Side-chain changes in a minibinder against universal stress protein UspA

The starting design was a helical minibinder of 84 residues, modelled against the universal stress protein UspA from Halobacteria. Its first helix lay across a site formed by target helices, strands and loops, with its second and fourth helices adding polar contacts. All structures and effects on binding described here were computed by a prediction model, so they are plausible estimates and not measurements.

Target sequence: MVEKILVPIDGSEHATKALSYTFEEFPDAEVTVINVIDPIDVGYTSTVGMPGYSEEWYEDSKENAEELFAEAQEKADEYGTTLSTITDVGQPAQTIVTAAEDFDHVVMGSHGRSGVSRILLGSVAETVVRRSPVPVTVVR

Starting binder sequence: SPERDRELKLKILFFVYAMMEAVANPEAVDGTAKQAIRVAERLKDKRLREWVLRKLEKVREAAKRGDEARIMELNDEIIKKLKQ

The predicted pose of the binder on its target:
Amino acid sequence: MVEKILVPIDGSEHATKALSYTFEEFPDAEVTVINVIDPIDVGYTSTVGMPGYSEEWYEDSKENAEELFAEAQEKADEYGTTLSTITDVGQPAQTIVTAAEDFDHVVMGSHGRSGVSRILLGSVAETVVRRSPVPVTVVR
Amino acid sequence: SPERDRELKLKILFFVYAMMEAVANPEAVDGTAKQAIRVAERLKDKRLREWVLRKLEKVREAAKRGDEARIMELNDEIIKKLKQ
């Protein structure tokens, strides 16, 4: 039975470490990377009446996700592994916890892009650890 | 195609979460709902399209009244429907 591992990625140093750890420690696993588009992080404001502009912010976020996936696949290639990818929209921790229901294991960084290394866990990782339906490995 | 509807669902979710973040601003909610409506009109699944459009019009009605609780409730229903 092949282990199915979910790895959240956001372009942070810690997410990159989590991905590398996964390839090194679980070389035979089916690895899926997930990027969660959070409209708050996209810089959405109270702007209205500009449909094309707002849709463009979504398109920019989608393009950023595809760039992250391409970089992750380049890393995966170094280990002889092919990734599956998920783009989703929502609150990061809740979305990751829900997605994890289809997996055996979550491997994630301790912090995201705005994390401060002097704290033990960023808010997303803390919530995922508390609520995940499957084991979580947090990589520092 | 199912793949095209998946992309459209993600766009609708983007706007729905944006409306929930801006719930205290009725004009922002109404304007964002109009954008979500334009995207929802492109859904190929007819039953889903009609359902989502109906909910988004109710969001606009609630926004005109400043009914924040109703806006949050309706948007939460849309999220649950699109993520099932």

In the middle of the interface, binder Phe14 sat among target Ile37, Pro39, Val42, Trp57 and Tyr58, while binder Leu10, Leu13 and Tyr17 gathered around target Val89. Salt bridges joined binder Glu7 to target Lys62, binder Lys11 to target Glu55 and Glu59, binder Arg42 to target Glu55, and binder Lys83 to target Asp88. Every change below was in the binder, and each mutant was built on and compared with the best design so far.

The mutant Asn25Gln + Arg38Trp was a poorer predicted binder than the starting design. Asn25, in a binder loop, had grazed target Ser46, whereas glutamine made no lasting contact. Position 38, in the second helix, had no steady partner with either side chain. The salt bridge from binder Arg42 to target Glu55 disappeared, perhaps disturbed by the bulky tryptophan one turn away, but the contacts offered no firm explanation.

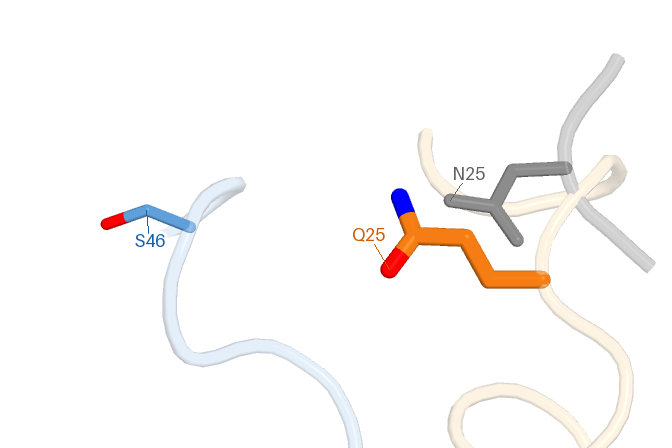
Asn25Gln is shown near target Ser46, with the old side chain in gray, the new one in orange and the target in blue. Each close-up shows one of several predicted models, with close polar atoms joined by dashes; the discussion ignores those that don't recur across predictions.

Glu27Ile + Gln35Glu came out about level with the starting design in the prediction. Both positions lay in the second helix, at the fringe of the interface. Isoleucine gave up a faint contact with target Val48, and Glu35 skimmed target Tyr53, Ser54 and Glu55 much as glutamine had skimmed Met50, Ser54 and Glu55. Such light contacts probably left little to gain or lose, and neither change was kept.

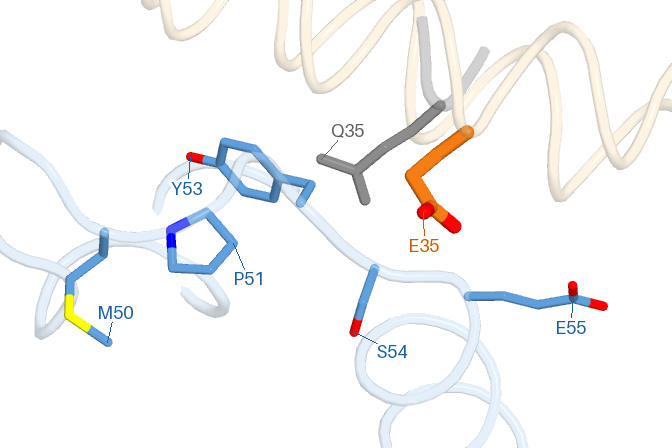
Gln35Glu is shown with target Met50, Pro51, Tyr53, Ser54 and Glu55.

With Glu7Asp + Lys11Gln, both in the first helix, predicted binding stayed about the same. The shorter Asp7 kept the hydrogen bond to target Tyr58 and the salt bridge to Lys62, and no longer sat near the like charge of Glu59. Neutral Gln11 still leaned on target Tyr58 but lost the bridges to Glu55 and Glu59, and binder Arg42 lost its bridge too. A gain and a loss may have cancelled. The starting design remained in place.

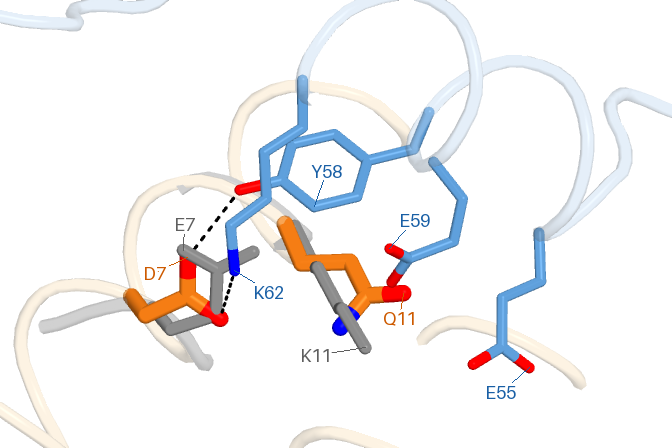
Glu7Asp + Lys11Gln is shown with target Glu55, Tyr58, Glu59 and Lys62.

Glu7Asp + Glu21His came out ahead in the prediction. Asp7 retained its bonds to target Tyr58 and Lys62 and now rested against that lysine, though target Glu59 remained close. Farther along the first helix, His21 lay against target Ile40 as the glutamate had, and added a hydrogen bond to target Asp38. Replacing an acid with a hydrogen bond donor plausibly suited that acidic neighbor, but neither change was tested alone. Both were carried forward in the new best design so far.

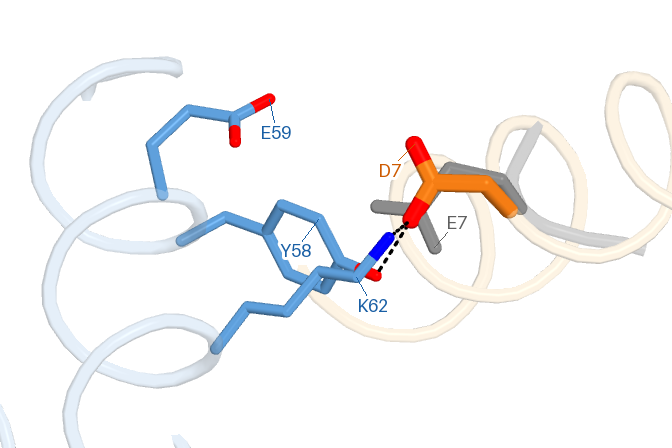
Glu7Asp is shown with target Tyr58, Glu59 and Lys62.

Phe15Trp + Glu27Phe was predicted to diminish binding. In the first helix, Trp15 covered the same target residues as phenylalanine, Tyr53, Ser54 and Glu55, so its larger ring found no new partner. Phe27 lost the contact that glutamate now made with target Pro51. Binder Thr32 also lost a hydrogen bond to the backbone of target Tyr53, and binder Phe14 parted from target Ile37, suggesting that the added bulk shifted the fit.

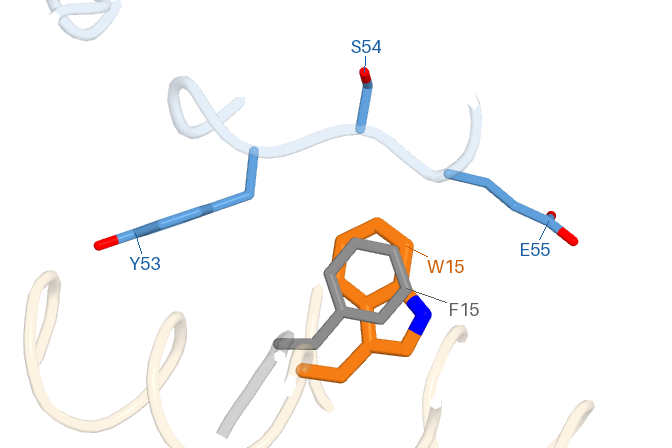
Phe15Trp is shown beside target Tyr53, Ser54 and Glu55.

By the model, Arg6Gln + Lys11Phe was less likely to bind. Arg6, early in the first helix, had donated a hydrogen bond to the backbone of target Thr87, which the shorter glutamine did not maintain. Phe11 still lay against target Glu55 and Tyr58 but could form no salt bridges, and binder Arg42 lost its own bridge to Glu55. The combined loss of polar contacts was a likely cause.

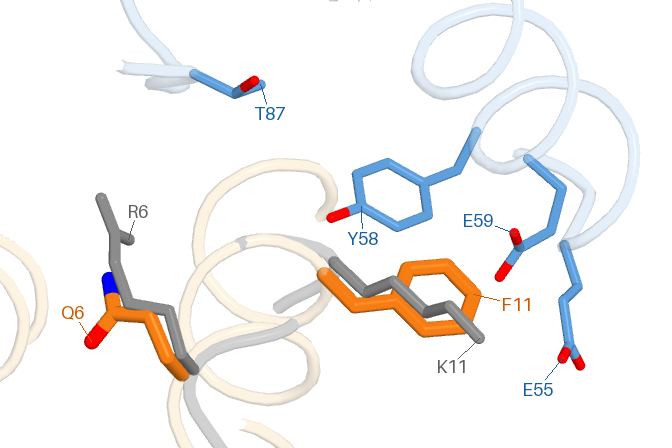
Arg6Gln + Lys11Phe is shown with target Glu55, Tyr58, Glu59 and Thr87.

Leu10Tyr + Gly31Leu fell behind in the prediction. Leu10 had fitted between target Tyr58 and the strand running from Thr87 to Val89. Tyrosine kept most of that contact and made a hydrogen bond to the Thr87 backbone. In the second helix, Leu31 only brushed target Gly49 and Met50, where glycine had brushed Pro51, and neighboring binder Thr32 lost its bond to target Tyr53. Either larger side chain may have crowded its surroundings.

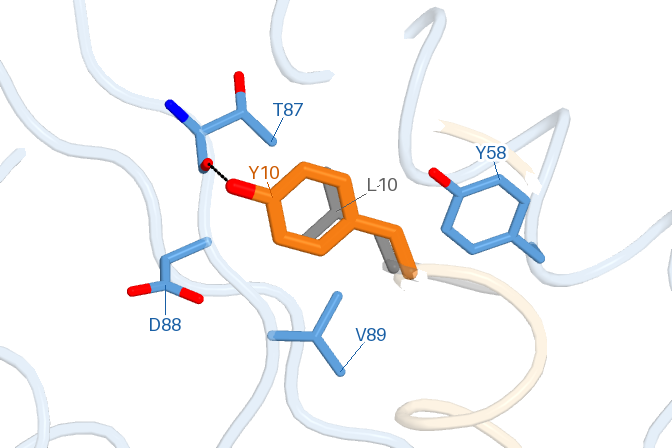
Leu10Tyr is shown with target Tyr58, Thr87, Asp88 and Val89.

Phe14Leu + Lys83Glu was a far poorer predicted binder, and the model could not place it reliably on the target. Only the old contacts could therefore guide an explanation. Phe14 had filled a hydrophobic pocket, which by now included target Tyr53, and leucine offered less surface for it. Lys83, in the fourth helix, had bonded to target Asp88 and the backbone of Val89, so glutamate would set one acid against another. Either change could have done the damage.

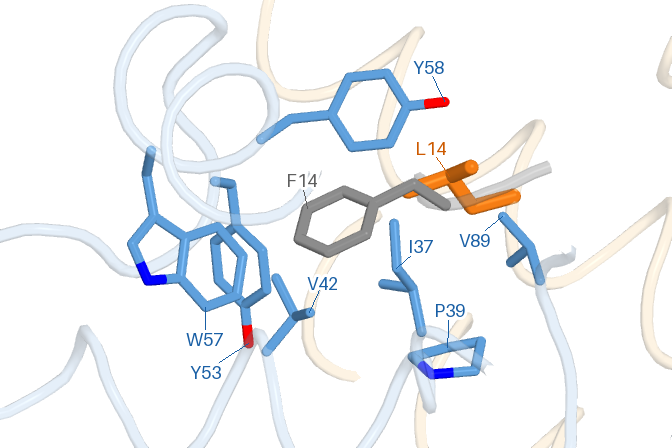
Phe14Leu is shown among target Ile37, Pro39, Val42, Tyr53, Trp57 and Tyr58.

The pair Leu10His + Leu13Tyr was predicted to destabilize the complex greatly. His10 held on to target Tyr58 but lost leucine's contacts with the strand. Tyr13, one turn along the helix, met target Val89 as leucine had, while binder Lys83 lost its hydrogen bond to the Val89 backbone. A polar ring and a bulkier neighbor probably fitted this strand less well than the leucines did.

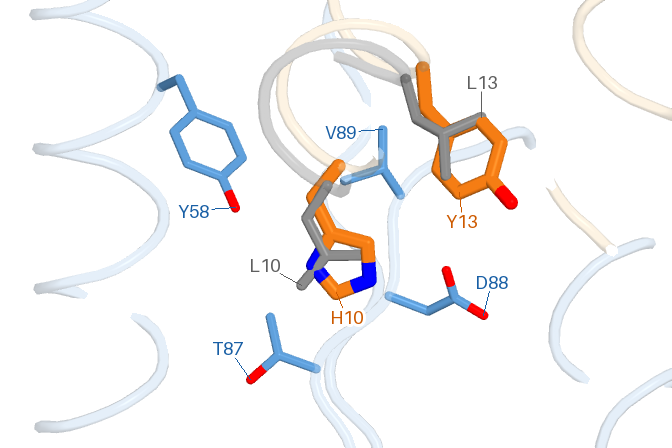
Leu10His + Leu13Tyr is shown with target Tyr58, Thr87, Asp88 and Val89.

Asp7Trp + Leu10Asn came out far behind in the prediction. Trp7 lay against target Lys62 and Thr87, but without aspartate's salt bridge or its hydrogen bond to target Tyr58. Asn10 still touched target Tyr58 and Val89 and bonded to the Thr87 backbone, while losing contact with Asp88. The mutant put a large ring where a charge had been paired and a polar group between hydrophobic partners, and both exchanges may have been costly.

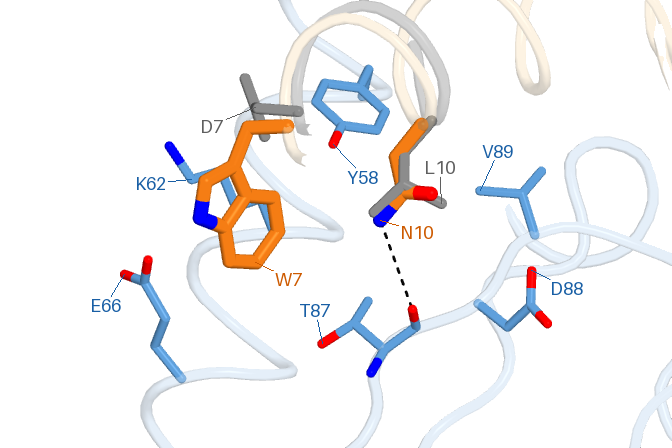
Asp7Trp + Leu10Asn is shown with target Tyr58, Lys62, Thr87, Asp88 and Val89.

The model rated Phe14Ile + Phe15Gly much less likely to bind. Ile14 touched target Tyr53, Tyr58 and Val89 but no longer reached Ile37, Pro39, Val42 or Trp57. Gly15, lacking a side chain, kept only a trace of contact with target Tyr53, and binder Ala18 and Thr32 lost their hold on that tyrosine. Removing the adjacent rings presumably left the center of the interface underfilled.

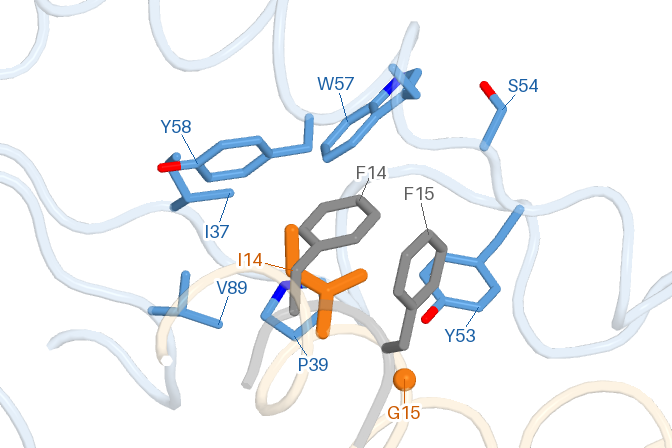
Phe14Ile + Phe15Gly is shown with target Ile37, Pro39, Tyr53, Ser54, Trp57 and Tyr58.

Asp5Glu + Ala22Val was predicted to boost binding. Position 5, early in the first helix, had no stable contact with the target before or after. Near the other end, Val22 just reached target Tyr53, where alanine had had no steady partner. A little more hydrophobic surface, or glutamate's greater preference for helices, might have helped, but the contacts did not really explain the gain. Both changes joined Asp7 and His21 in the best design so far.

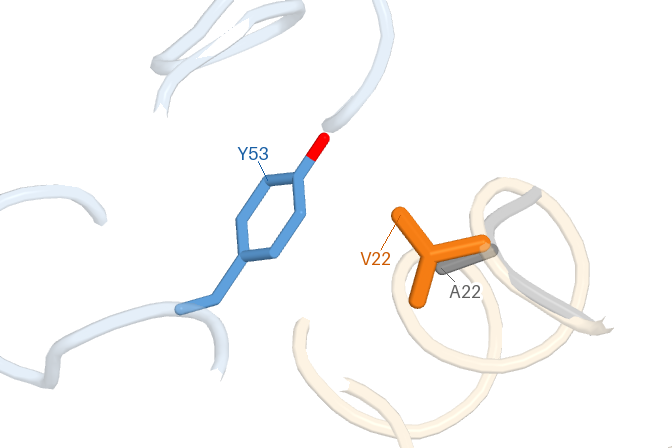
Ala22Val is shown near target Tyr53.

Lys11Tyr + Leu13Met was predicted to diminish binding sharply. Tyr11 stayed against target Glu55 and Tyr58 without lysine's salt bridges, and Met13 took over leucine's contact with target Val89. Binder His21 gained a contact with target Tyr53, but binder Asp7 and Leu10 no longer pressed against target Tyr58. The new ring may thus have unsettled the packing around Tyr58 as well as removing a charge.

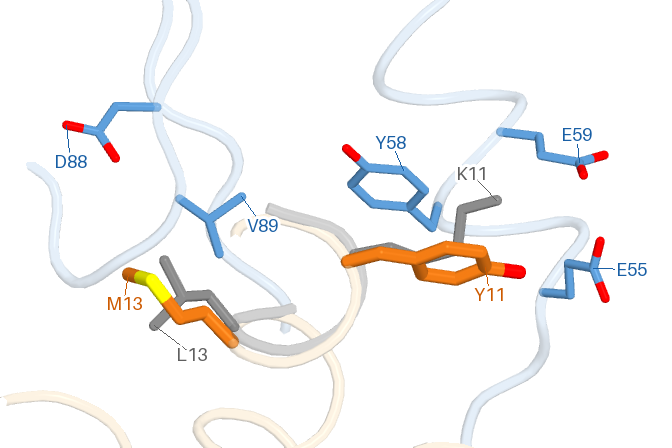
Lys11Tyr + Leu13Met is shown with target Glu55, Tyr58, Glu59, Asp88 and Val89.

Leu10Asn + Leu13Val gave a much poorer predicted binder. Asn10 again bonded to the backbone of target Thr87, but binder Arg6 lost its own bond there. The smaller Val13 still met target Val89, which binder Phe14 now touched too, and binder Ala18 left target Pro39. Both mutants containing Asn10 fared badly, suggesting that its hydrogen bond did not repay the loss of hydrophobic surface, though each carried a second change.

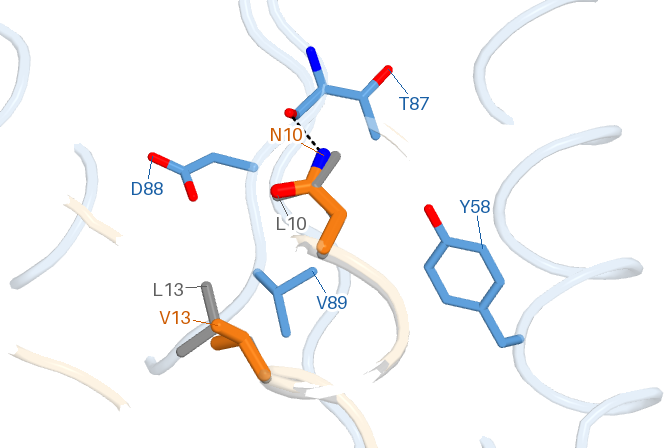
Leu10Asn + Leu13Val is shown with target Tyr58, Thr87, Asp88 and Val89.

In the prediction, Leu10Pro + Phe14Tyr came out behind. Pro10 made only glancing contact with target Tyr58 and Val89, while Tyr14 kept the pocket contacts apart from target Val42. Binder Arg6 and Asp7 lost their hydrogen bonds, and binder Glu3 came near the like charges of target Glu55 and Glu59. Proline cannot donate a backbone hydrogen bond, so it may have distorted the start of the helix.

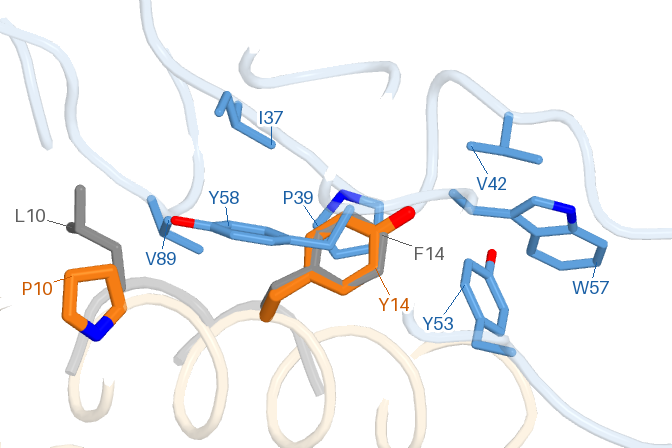
Leu10Pro + Phe14Tyr is shown with target Ile37, Pro39, Val42, Tyr53, Trp57, Tyr58 and Val89.

Arg6Pro + Phe14Asp was far less likely to bind, by the model, which settled on no trustworthy arrangement of the complex. Proline removed the side chain that had bonded to the backbone of target Thr87. Aspartate replaced the pocket-filling ring with a small charged group, which is costly to bury among hydrophobic residues. That mismatch seemed a likely cause, but there were no new contacts to check it against.

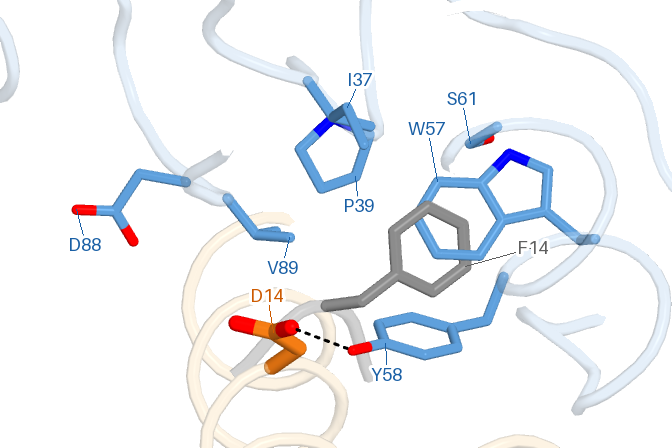
Phe14Asp is shown with target Ile37, Pro39, Trp57, Tyr58 and Val89.

Lys11Trp + Gln35Val was predicted to destabilize the complex. Trp11 spread over target Glu55, Tyr58 and Glu59 but could not pair with the acids as lysine had. Val35 met target Glu55 more closely than glutamine, and binder Arg38 gained a salt bridge to it. These gains apparently did not offset the lost lysine bridges and the looser packing of binder Asp7, Phe15 and Ala18.

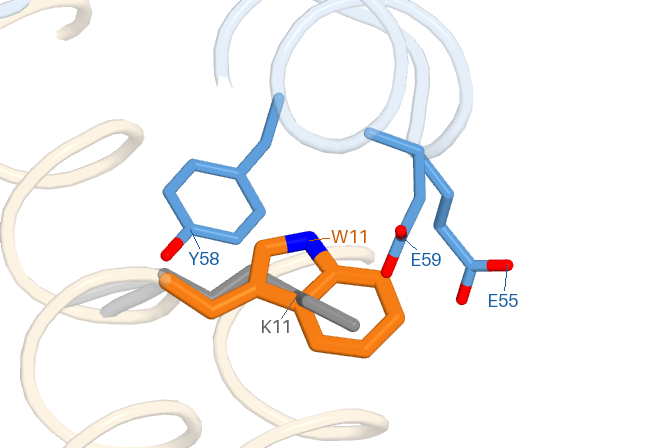
Lys11Trp is shown with target Glu55, Tyr58 and Glu59.

Tyr17Arg + Glu27Gln was a poorer predicted binder. Tyr17, in the first helix, had rested on target Pro39, Val89 and Gly90. Arginine kept Pro39 and Gly90, reached Gln91 and formed a salt bridge with target Asp38, but let go of Val89. Gln27 touched target Pro51 more lightly than glutamate had. The new bridge may have been worth less than the packing given up at the two positions.

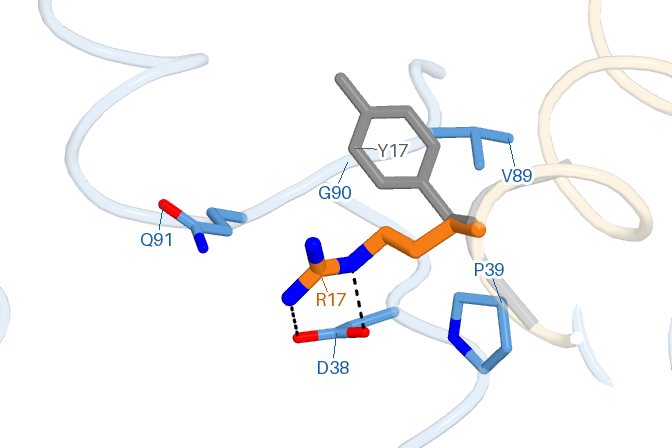
Tyr17Arg is shown with target Asp38, Pro39, Val89, Gly90 and Gln91.

The best design overall carried Asp5Glu + Glu7Asp + Glu21His + Ala22Val. It was a far better predicted binder than the starting design, and its interface was modelled with confidence. It kept the original hydrophobic center and also engaged target Tyr53 through binder Phe14, Phe15, Ala18 and Thr32. Binder His21 still lay against target Ile40, although its hydrogen bond to Asp38 did not appear in this model.

Final binder sequence: SPERERDLKLKILFFVYAMMHVVANPEAVDGTAKQAIRVAERLKDKRLREWVLRKLEKVREAAKRGDEARIMELNDEIIKKLKQ

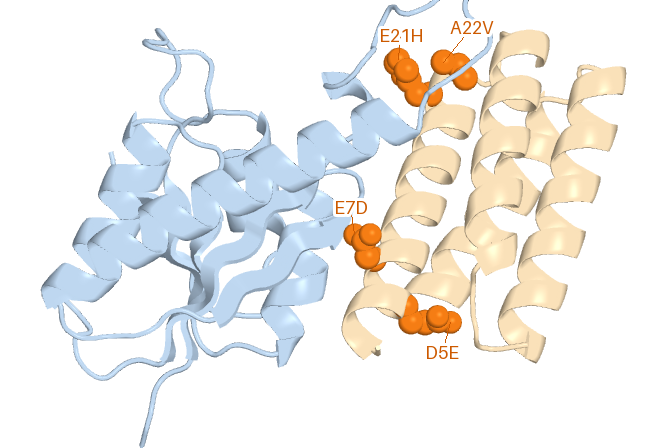
The whole final complex is shown with the target in pale blue, the binder in pale orange and the side chains that differ from the start as orange spheres.

Against this target, the predictions favored a helix with a closely fitted hydrophobic face. On the binder, that meant phenylalanine at 14 for the pocket around target Trp57 and Tyr58, leucines at 10 and 13 against target Val89, phenylalanine at 15 beside target Tyr53, and tyrosine at 17 over target Pro39. Around that face they favored matched polar groups: an acid at 7 for target Lys62, lysine at 11 and arginine at 42 for target Glu55, lysine at 83 for target Asp88, and arginine at 6 and threonine at 32 for the target backbone. The predicted gains came from modest changes at the edges, among them histidine at 21 and valine at 22.

The predictions disfavored mutants with a nonaromatic residue at binder position 14, a polar residue or proline at 10, an aromatic ring at 11 or a reversed charge at 83, although glutamine at 11 was tolerated alongside Asp7. Because the changes came in pairs, each single-position preference remains an inference. Taken together, the predictions favored keeping the hydrophobic center intact over trading any of it for a new hydrogen bond or salt bridge.